# Editing a minibinder against a nuclear transport factor 2 family protein

The target is a nuclear transport factor 2 family protein from Alphaproteobacteria.

Target sequence: MSAAALEALQEAERAFNAAMVSNDPTRIACTTQDWVLVTPERGPIPAQAILSAIGSGVLSHDTMTKTTHHVHLLGNVATVTGRGQNTGMFRGEPISADEWITGRVTGGGAY

Starting binder: GFIEVSQFQIRAEDVAGKTVDEIVEEMLEKIEPVTEKMSDEDLESAKEVLREAIKEYKEERKKNGDDYFNDSFMIIVYIKQ

The two are predicted to dock like this:
Amino acid sequence: MSAAALEALQEAERAFNAAMVSNDPTRIACTTQDWVLVTPERGPIPAQAILSAIGSGVLSHDTMTKTTHHVHLLGNVATVTGRGQNTGMFRGEPISADEWITGRVTGGGAY
Amino acid sequence: GFIEVSQFQIRAEDVAGKTVDEIVEEMLEKIEPVTEKMSDEDLESAKEVLREAIKEYKEERKKNGDDYFNDSFMIIVYIKQ
């Protein structure tokens, strides 16, 4: 995989994380137009659900980081594997990586 | 550039008793709005890179043993524009 492709993926990841922690629905909408989050707890969550939750104040992010293990690129499609961590609030309850590490709250999957 | 189109969180219970191909098929079914817009070539590429990601997850579990919990293995899918 080329260095340019890796840099482009890292930039996309940084922009996505920055949009999420901004808690600004306009910024988040720019990065999530056809986006779907799949978690064990809730299954597929379309971007509109995330936007609504942030816009209403039900969901907010304080931090969001991702640790990359591997990148797989074939043609126009890439996967980045790793571990995601975030903190914030959901429905009045804190979400945090520390609780996720102990098995009580998942970082990227708290919704 | 690349656009993030989906993010998956994978735990042991999501893969238990399933082949790599079964897991990948289930993942793609859950993001139908994304795959509906993909060309046949891009969809085949997605299947291959997801197979590699799931194989990696299974290998990480073997290497770290049964106590490799609290590892929401994250797979993020990007499409080049």
């Amino acid at each position: 995989m080329s260095a340019a492709a890796l840099e482009a993926l890292q930039e996309a990841e940084r922009a996505f994380n920055a949009a999420m922690v901004s808690n600004d629905p306009t910024r988040i909408a720019c990065t999530t137009q056809d986006w779907v989050l799949v978690t064990p707890e809730r299954g597929p969550i379309p971007a509109q659900a995330i936007l609504s939750a942030i816009g209403s104040g039900v969901l907010s992010h304080d931090t969001m980081t991702k640790t990359t293990h591997h990148v797989h690129l074939l043609g126009n499609v890439a996967t980045v594997t790793g571990r995601g961590q975030n903190t914030g609030m959901f429905r009045g309850e804190p979400i945090s990586a520390d609780e996720w590490i102990t098995g009580r709250v998942t970082g990227g999957g708290a919704y | 550039g690349f656009i993030e189109v989906s993010q998956f969180q994978i735990r042991a219970e999501d893969v238990a008793g399933k082949t790599v191909d079964e897991i990948v098929e289930e993942m793609l079914e859950k993001i139908e709005p994304v795959t509906e817009k993909m060309s046949d070539e891009d969809l085949e590429s997605a299947k291959e890179v997801l197979r590699e990601a799931i194989k990696e997850y299974k290998e990480e579990r073997k290497k770290n043993g049964d106590d490799y919990f609290n590892d929401s293995f994250m797979i993020i899918v990007y499409i080049k524009q």

All structures and binding changes described here are computational predictions, unconfirmed by measurement.

## Leucine in place of Glu4, asparagine in place of Gln9

Both edits lie in the binder's first strand. Glu4 touches target Phe16 and hydrogen-bonds to Trp35, while Gln9 rests on target Thr39. The predicted effect on binding is favorable, and this mutant becomes the current lead.

Leu4 contacts target Phe16, Thr32 and Trp35 and gains a backbone bond to Gln33. Asn9 leaves target Thr39 but keeps the backbone bond to Val38. Leucine plausibly suits the aromatic patch better than a charged side chain, though neither edit is tested alone.

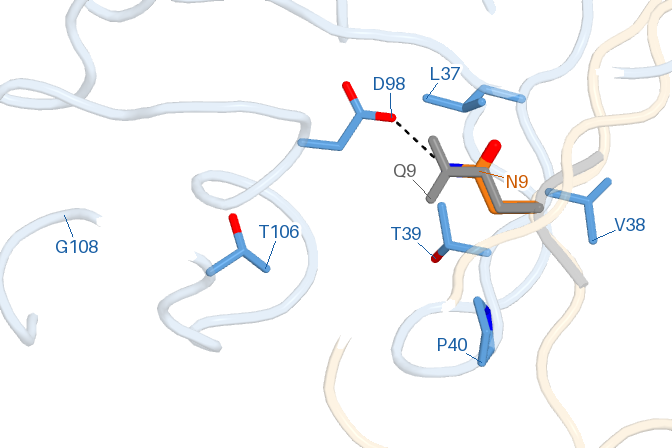
Asparagine in place of Gln9 near target Val38, Thr39 and Pro40, with the old side chain gray, the new one orange and target residues blue. These views use one predicted model apiece and draw its polar contacts as dashes; a bond that most other predictions lack is treated as absent in the text.

## Arginine in place of Lys80

Lys80, in the binder's second strand, pairs through its backbone with target Asn76. With arginine, the modelled binder appears to bind about as tightly, so the lead stands. Arg80 adds a hydrogen bond to the backbone of target Gly75, perhaps offset by binder Asp42 losing its bond to target Asn76.

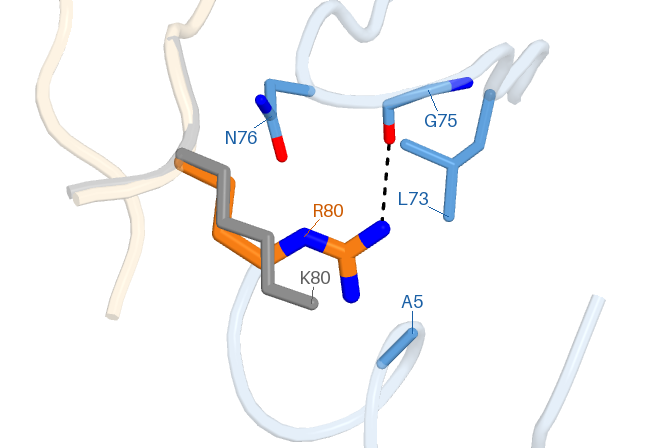
Arginine in place of Lys80 near target Gly75 and Asn76.

## Methionine in place of Lys30, arginine in place of Glu56

Lys30, in the binder's first helix, touches target Val38 and Pro44. Glu56, in the third, hydrogen-bonds to target His70 and Thr81. The pair is predicted to be roughly neutral and is not kept. Met30 preserves both contacts, while Arg56 holds only target His70, suggesting that neither original charge is essential.

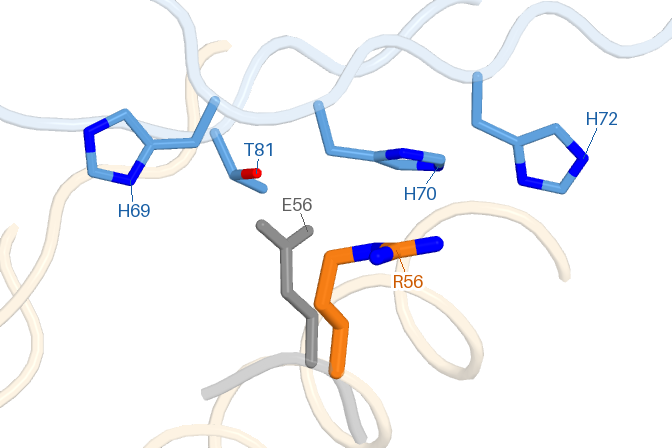
Arginine in place of Glu56 near target His70, His72 and Thr81.

## Asparagine in place of Ile3, methionine in place of Tyr78, threonine in place of Ile79

Binder Ile3 lies along target Thr31 to Gln33. On the second strand, Tyr78 covers target Leu9, Ala12 and Val80, and Ile79 touches Val77. As far as predicted binding goes, the combination is detrimental and is dropped.

Asn3 retains only target Thr32, Met78 loses Ala12 and Val80, and Thr79 scarcely reaches the target. Reduced nonpolar packing is a likely cause, but no single edit can be blamed.

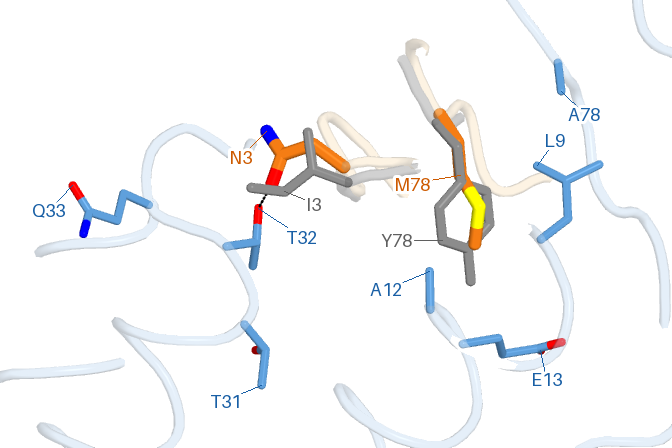
Methionine in place of Tyr78 near target Leu9 and Ala12, and asparagine in place of Ile3 near target Thr32.

## Alanine in place of Ser6

Ser6, in the binder's first strand, only grazes target Trp35 and Val36. One would expect this mutant to bind more tightly, and it becomes the current lead. Ala6 makes just as little contact, so its own contacts do not explain the gain. The effect may be indirect, since binder Val49 now reaches target Leu73 and Leu74.

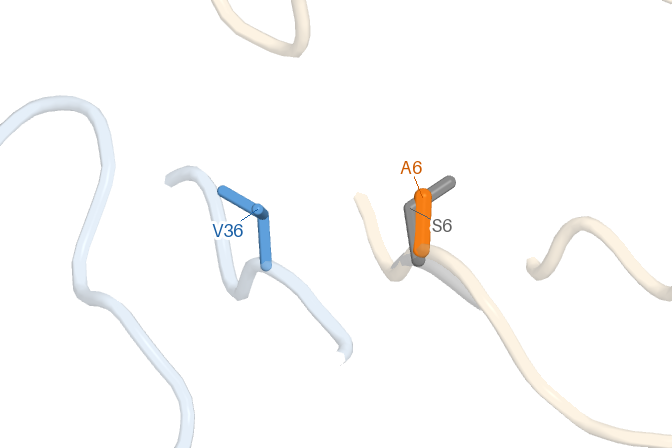
Alanine in place of Ser6 near target Val36.

## Alanine in place of Ser45

Ser45, in the binder's third helix, sits against target Leu74 and Val77 and hydrogen-bonds to the Leu74 backbone. The predicted effect is neutral, leaving the lead unchanged. Alanine keeps both packing contacts, so the hydroxyl seems dispensable.

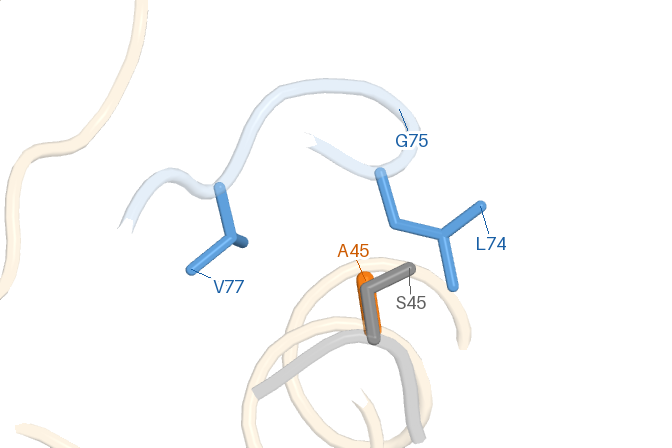
Alanine in place of Ser45 near target Leu74 and Val77.

## Leucine in place of Phe2, tyrosine in place of Phe69, valine in place of Asp71

Binder Phe2 nestles against target Ala8, Leu9 and Leu73. In a binder loop, Phe69 touches target His69 and Asp71 forms a salt bridge with Arg104. With these edits, the modelled binder appears to bind far less tightly, and they are discarded.

Leu2 misses target Leu73, Tyr69 leaves His69, and Val71 cannot form the salt bridge. The binder also shifts and its second strand pairs differently, so the loss may reflect a wider disruption.

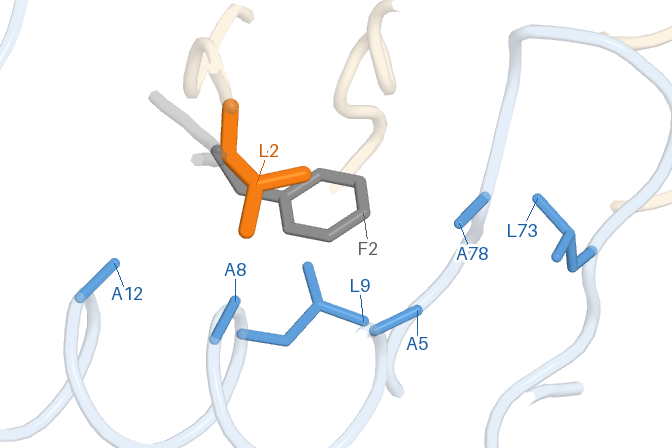
Leucine in place of Phe2 near target Ala8, Leu9 and Leu73.

## Tyrosine in place of Phe8, valine in place of Ala46, asparagine in place of Glu48

Binder Phe8 rests on target Val38. In the third helix, Ala46 skims target Val77 and Glu48 touches Leu74. The combination is predicted to be detrimental, and the lead stands.

Tyr8 and Asn48 keep those partners, and Val46 presses on target Val77. However, binder Asp42 loses target Asn76 and Val77, and binder Ser45 loses its hydrogen bond, hinting at a displaced helix.

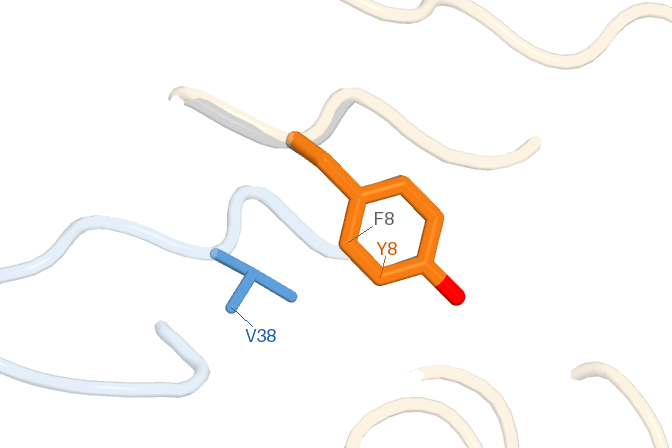
Tyrosine in place of Phe8 near target Val38.

## Isoleucine in place of Phe8, tyrosine in place of Phe73, phenylalanine in place of Tyr78

Binder Phe8 touches target Val38, while second-strand Phe73 covers target His69, Thr81 and Gly82. Binder Tyr78 lies on target Leu9, Ala12 and Val80. For predicted binding, this set is detrimental and is set aside.

Ile8 and Phe78 retain the old contacts, while Tyr73 loses target His69 and gains a hydrogen bond to Thr81. These modest differences identify no clear cause.

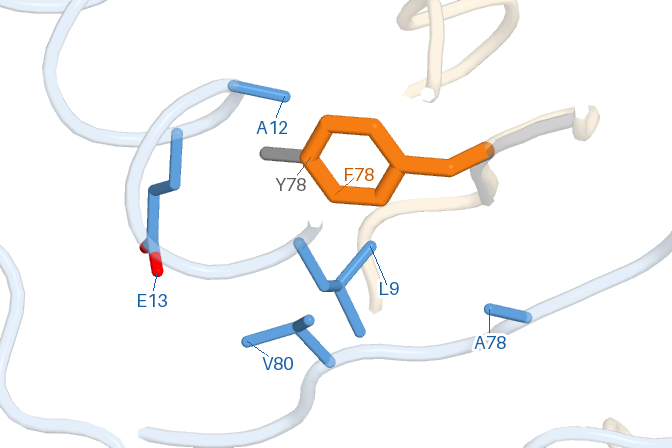
Phenylalanine in place of Tyr78 near target Leu9, Ala12 and Val80.

## Phenylalanine in place of Ala6, threonine in place of Asn9, arginine in place of Lys37

Binder Ala6 makes little contact, Asn9 touches target Thr39, and second-helix Lys37 forms a salt bridge with target Asp34. One would expect this mutant to bind much more weakly, so it is dropped.

Phe6 reaches target Val36 and Thr9 turns to Pro40 and Glu99, but Arg37 loses the salt bridge. That loss or crowding by the new ring could be responsible.

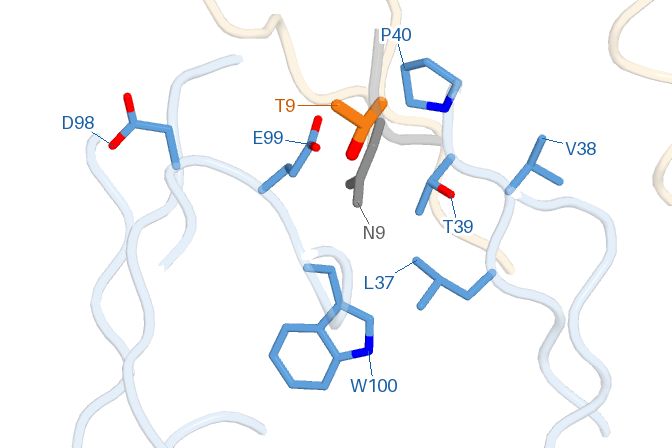
Threonine in place of Asn9 near target Val38, Pro40 and Glu99.

## Valine in place of Ala46

Binder Ala46, which just brushes target Val77, now changes alone. The predicted effect is detrimental, and alanine stays.

Valine contacts target Val77, but binder Asp42 and Ser45 lose the same interactions as in the earlier Val46 mutant. The branched side chain probably wedges the helix away, and could account for that earlier result too.

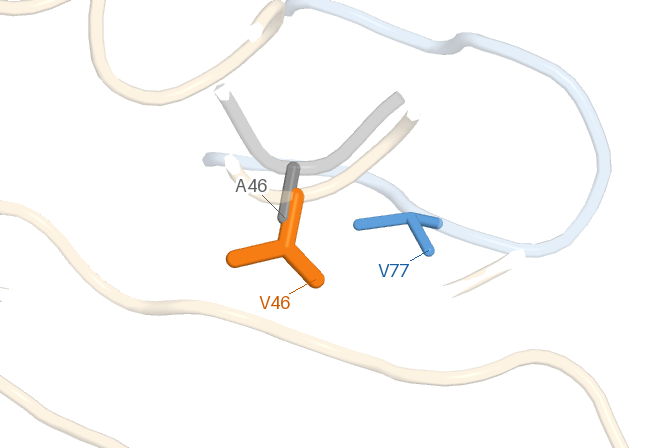
Valine in place of Ala46 near target Val77.

## Glutamate in place of Asp14, proline in place of Asp42, valine in place of Ile79

Binder loop residue Asp14 touches target Pro40. Binder Asp42 and Ile79 both touch target Val77, and Asp42 hydrogen-bonds to Asn76. With these edits, the modelled binder appears to bind about as tightly, so the lead remains.

Glu14 keeps its contact, while Pro42 and Val79 make hardly any. The lost contacts therefore seem to contribute little by themselves.

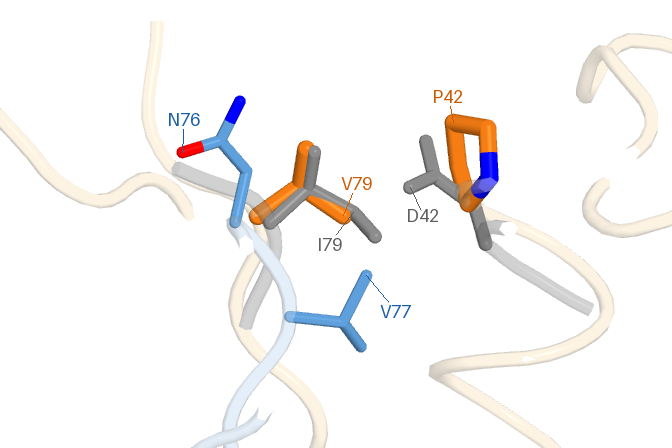
Proline in place of Asp42 and valine in place of Ile79 near target Asn76 and Val77.

## Glutamine in place of Met74, leucine in place of Lys80

On the binder's second strand, Met74 touches target Lys66 and Gly84, and Lys80 touches Asn76. The pair is predicted to be about neutral and is not adopted. Gln74 turns toward target Glu99, while Leu80 stays on Asn76. Both retain their backbone bonds, which probably matter more than these side chains.

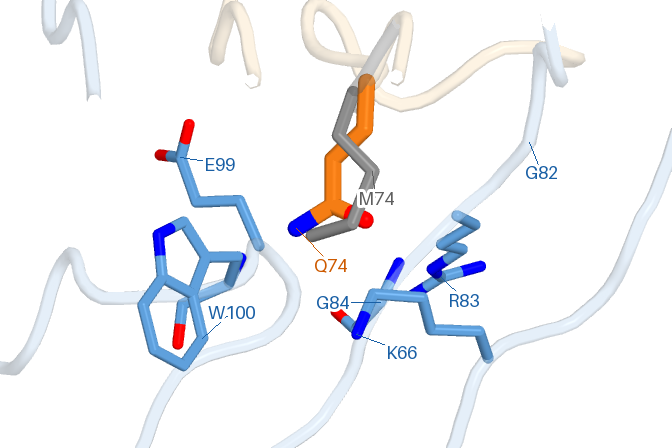
Glutamine in place of Met74 near target Lys66, Gly82 and Glu99.

## Aspartate in place of Glu56, valine in place of Phe73, threonine in place of Ile76

Binder Glu56 hydrogen-bonds to target His70, Phe73 covers target His69, Thr81 and Gly82, and second-strand Ile76 leans on target Lys66. As far as predicted binding goes, the combination is beneficial, and it becomes the current lead.

Asp56 hydrogen-bonds to target His72, Val73 keeps only Thr81, and Thr76 hydrogen-bonds to Lys66. Binder Gln7 also gains contacts with target Phe16 and Trp35. A hydroxyl plausibly suits the charged lysine better than a hydrocarbon does, but the three edits' contributions cannot be separated.

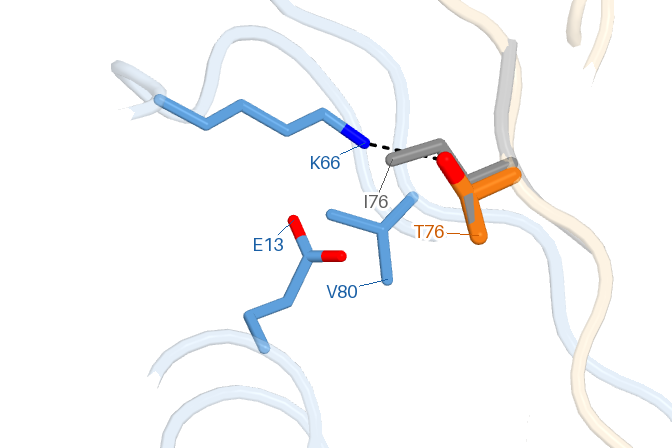
Threonine in place of Ile76 near target Glu13, Lys66 and Val80.

## Phenylalanine in place of Tyr78

In the current lead, binder Tyr78 covers target Leu9, Ala12 and Val80 and hydrogen-bonds to Glu13. One would expect this mutant to bind about as tightly, and tyrosine stays. Phenylalanine preserves the packing, while binder Thr76 takes over the bond to target Glu13. The ring seems to matter more than its hydroxyl.

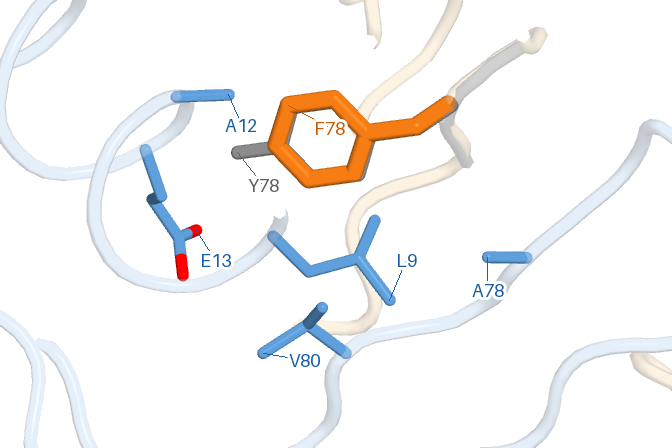
Phenylalanine in place of Tyr78 near target Leu9, Ala12, Glu13 and Val80.

## Phenylalanine in place of Leu4, isoleucine in place of Phe8, valine in place of Thr76

Binder Leu4 fits against target Phe16 and Trp35, Phe8 touches target Val38, and Thr76 hydrogen-bonds to target Lys66. The predicted effect is strongly detrimental, and the lead stands.

Ile8 keeps its contact. Phe4 still packs but loses the backbone bonds to target Thr31 and Gln33, and Val76 cannot hydrogen-bond to Lys66. Binder Gln7 also leaves target Phe16 and Trp35. Excess bulk at position 4 and the missing hydroxyl at 76 are both plausible causes.

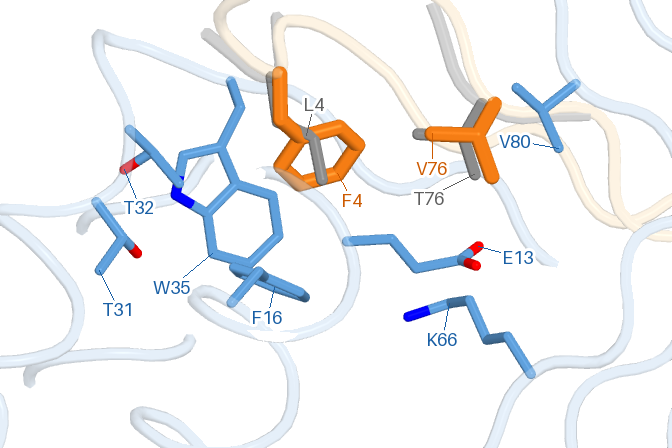
Phenylalanine in place of Leu4 near target Phe16 and Trp35, and valine in place of Thr76 near target Lys66.

## Leucine in place of Thr76, tyrosine in place of Val77

Binder Thr76 bonds to target Lys66 and the Val80 backbone, while binder Val77 hardly meets the target. With these edits, the modelled binder appears to bind far less tightly, and neither is kept.

Leu76 loses both bonds, and Tyr77 occupies the site formerly held by binder Tyr78. The strand seems to have slipped by one residue, disturbing its pairing with the target.

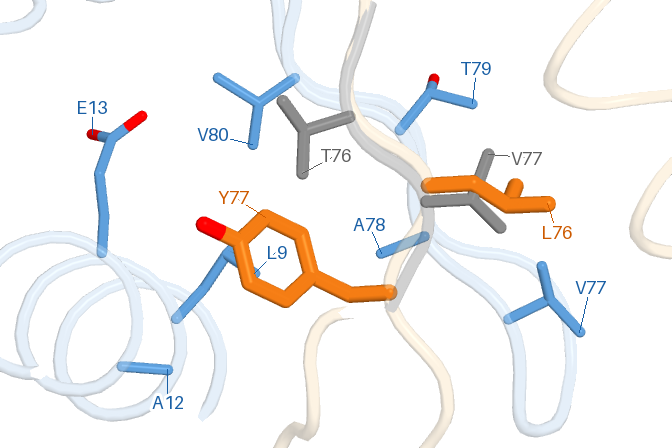
Tyrosine in place of Val77 and leucine in place of Thr76 near target Leu9, Ala12, Val77 and Val80.

## What this target wants from a binder

The best design carries Leu4, Ala6, Asn9, Asp56, Val73 and Thr76. It is predicted to bind far better than the starting binder, with a confidently modelled interface.

Final binder: GFILVAQFNIRAEDVAGKTVDEIVEEMLEKIEPVTEKMSDEDLESAKEVLREAIKDYKEERKKNGDDYFNDSVMITVYIKQ

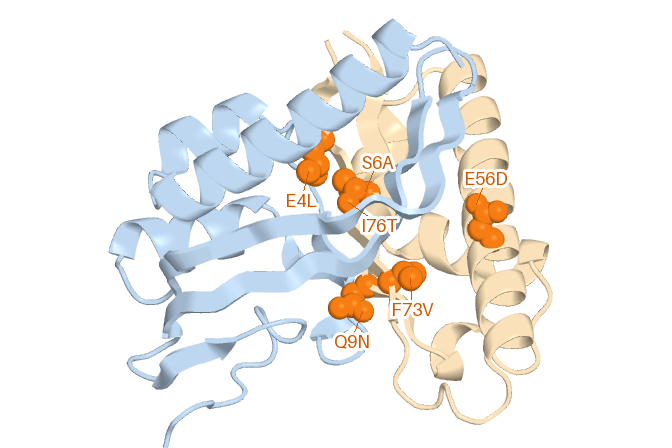
The final complex, with the target pale blue, the binder pale orange and side chains that differ from the start as orange spheres.

The predictions favor two binder strands paired with the target's backbone, one along target Val36 to Val38 and the other along Asn76 to Gly82. The binder's third helix lies between target His70 and Val77, with Val49 providing nonpolar packing.

The favored binder side chains are leucine at 4 against target Phe16 and Trp35, and aromatic rings at 2 and 78 near target Leu9. Alanine is preferred at 6 and 46, with a small hydrogen-bonding residue at 76 facing target Lys66. The evidence for positions 2, 4 and 76 comes only from combined edits. Binder positions 45 and 80 appear tolerant.

The predictions argue against added bulk at binder position 46 and, less certainly, at 4, 6 and 77. Above all, they disfavor edits that disturb the strand pairing, even when those edits add new contacts.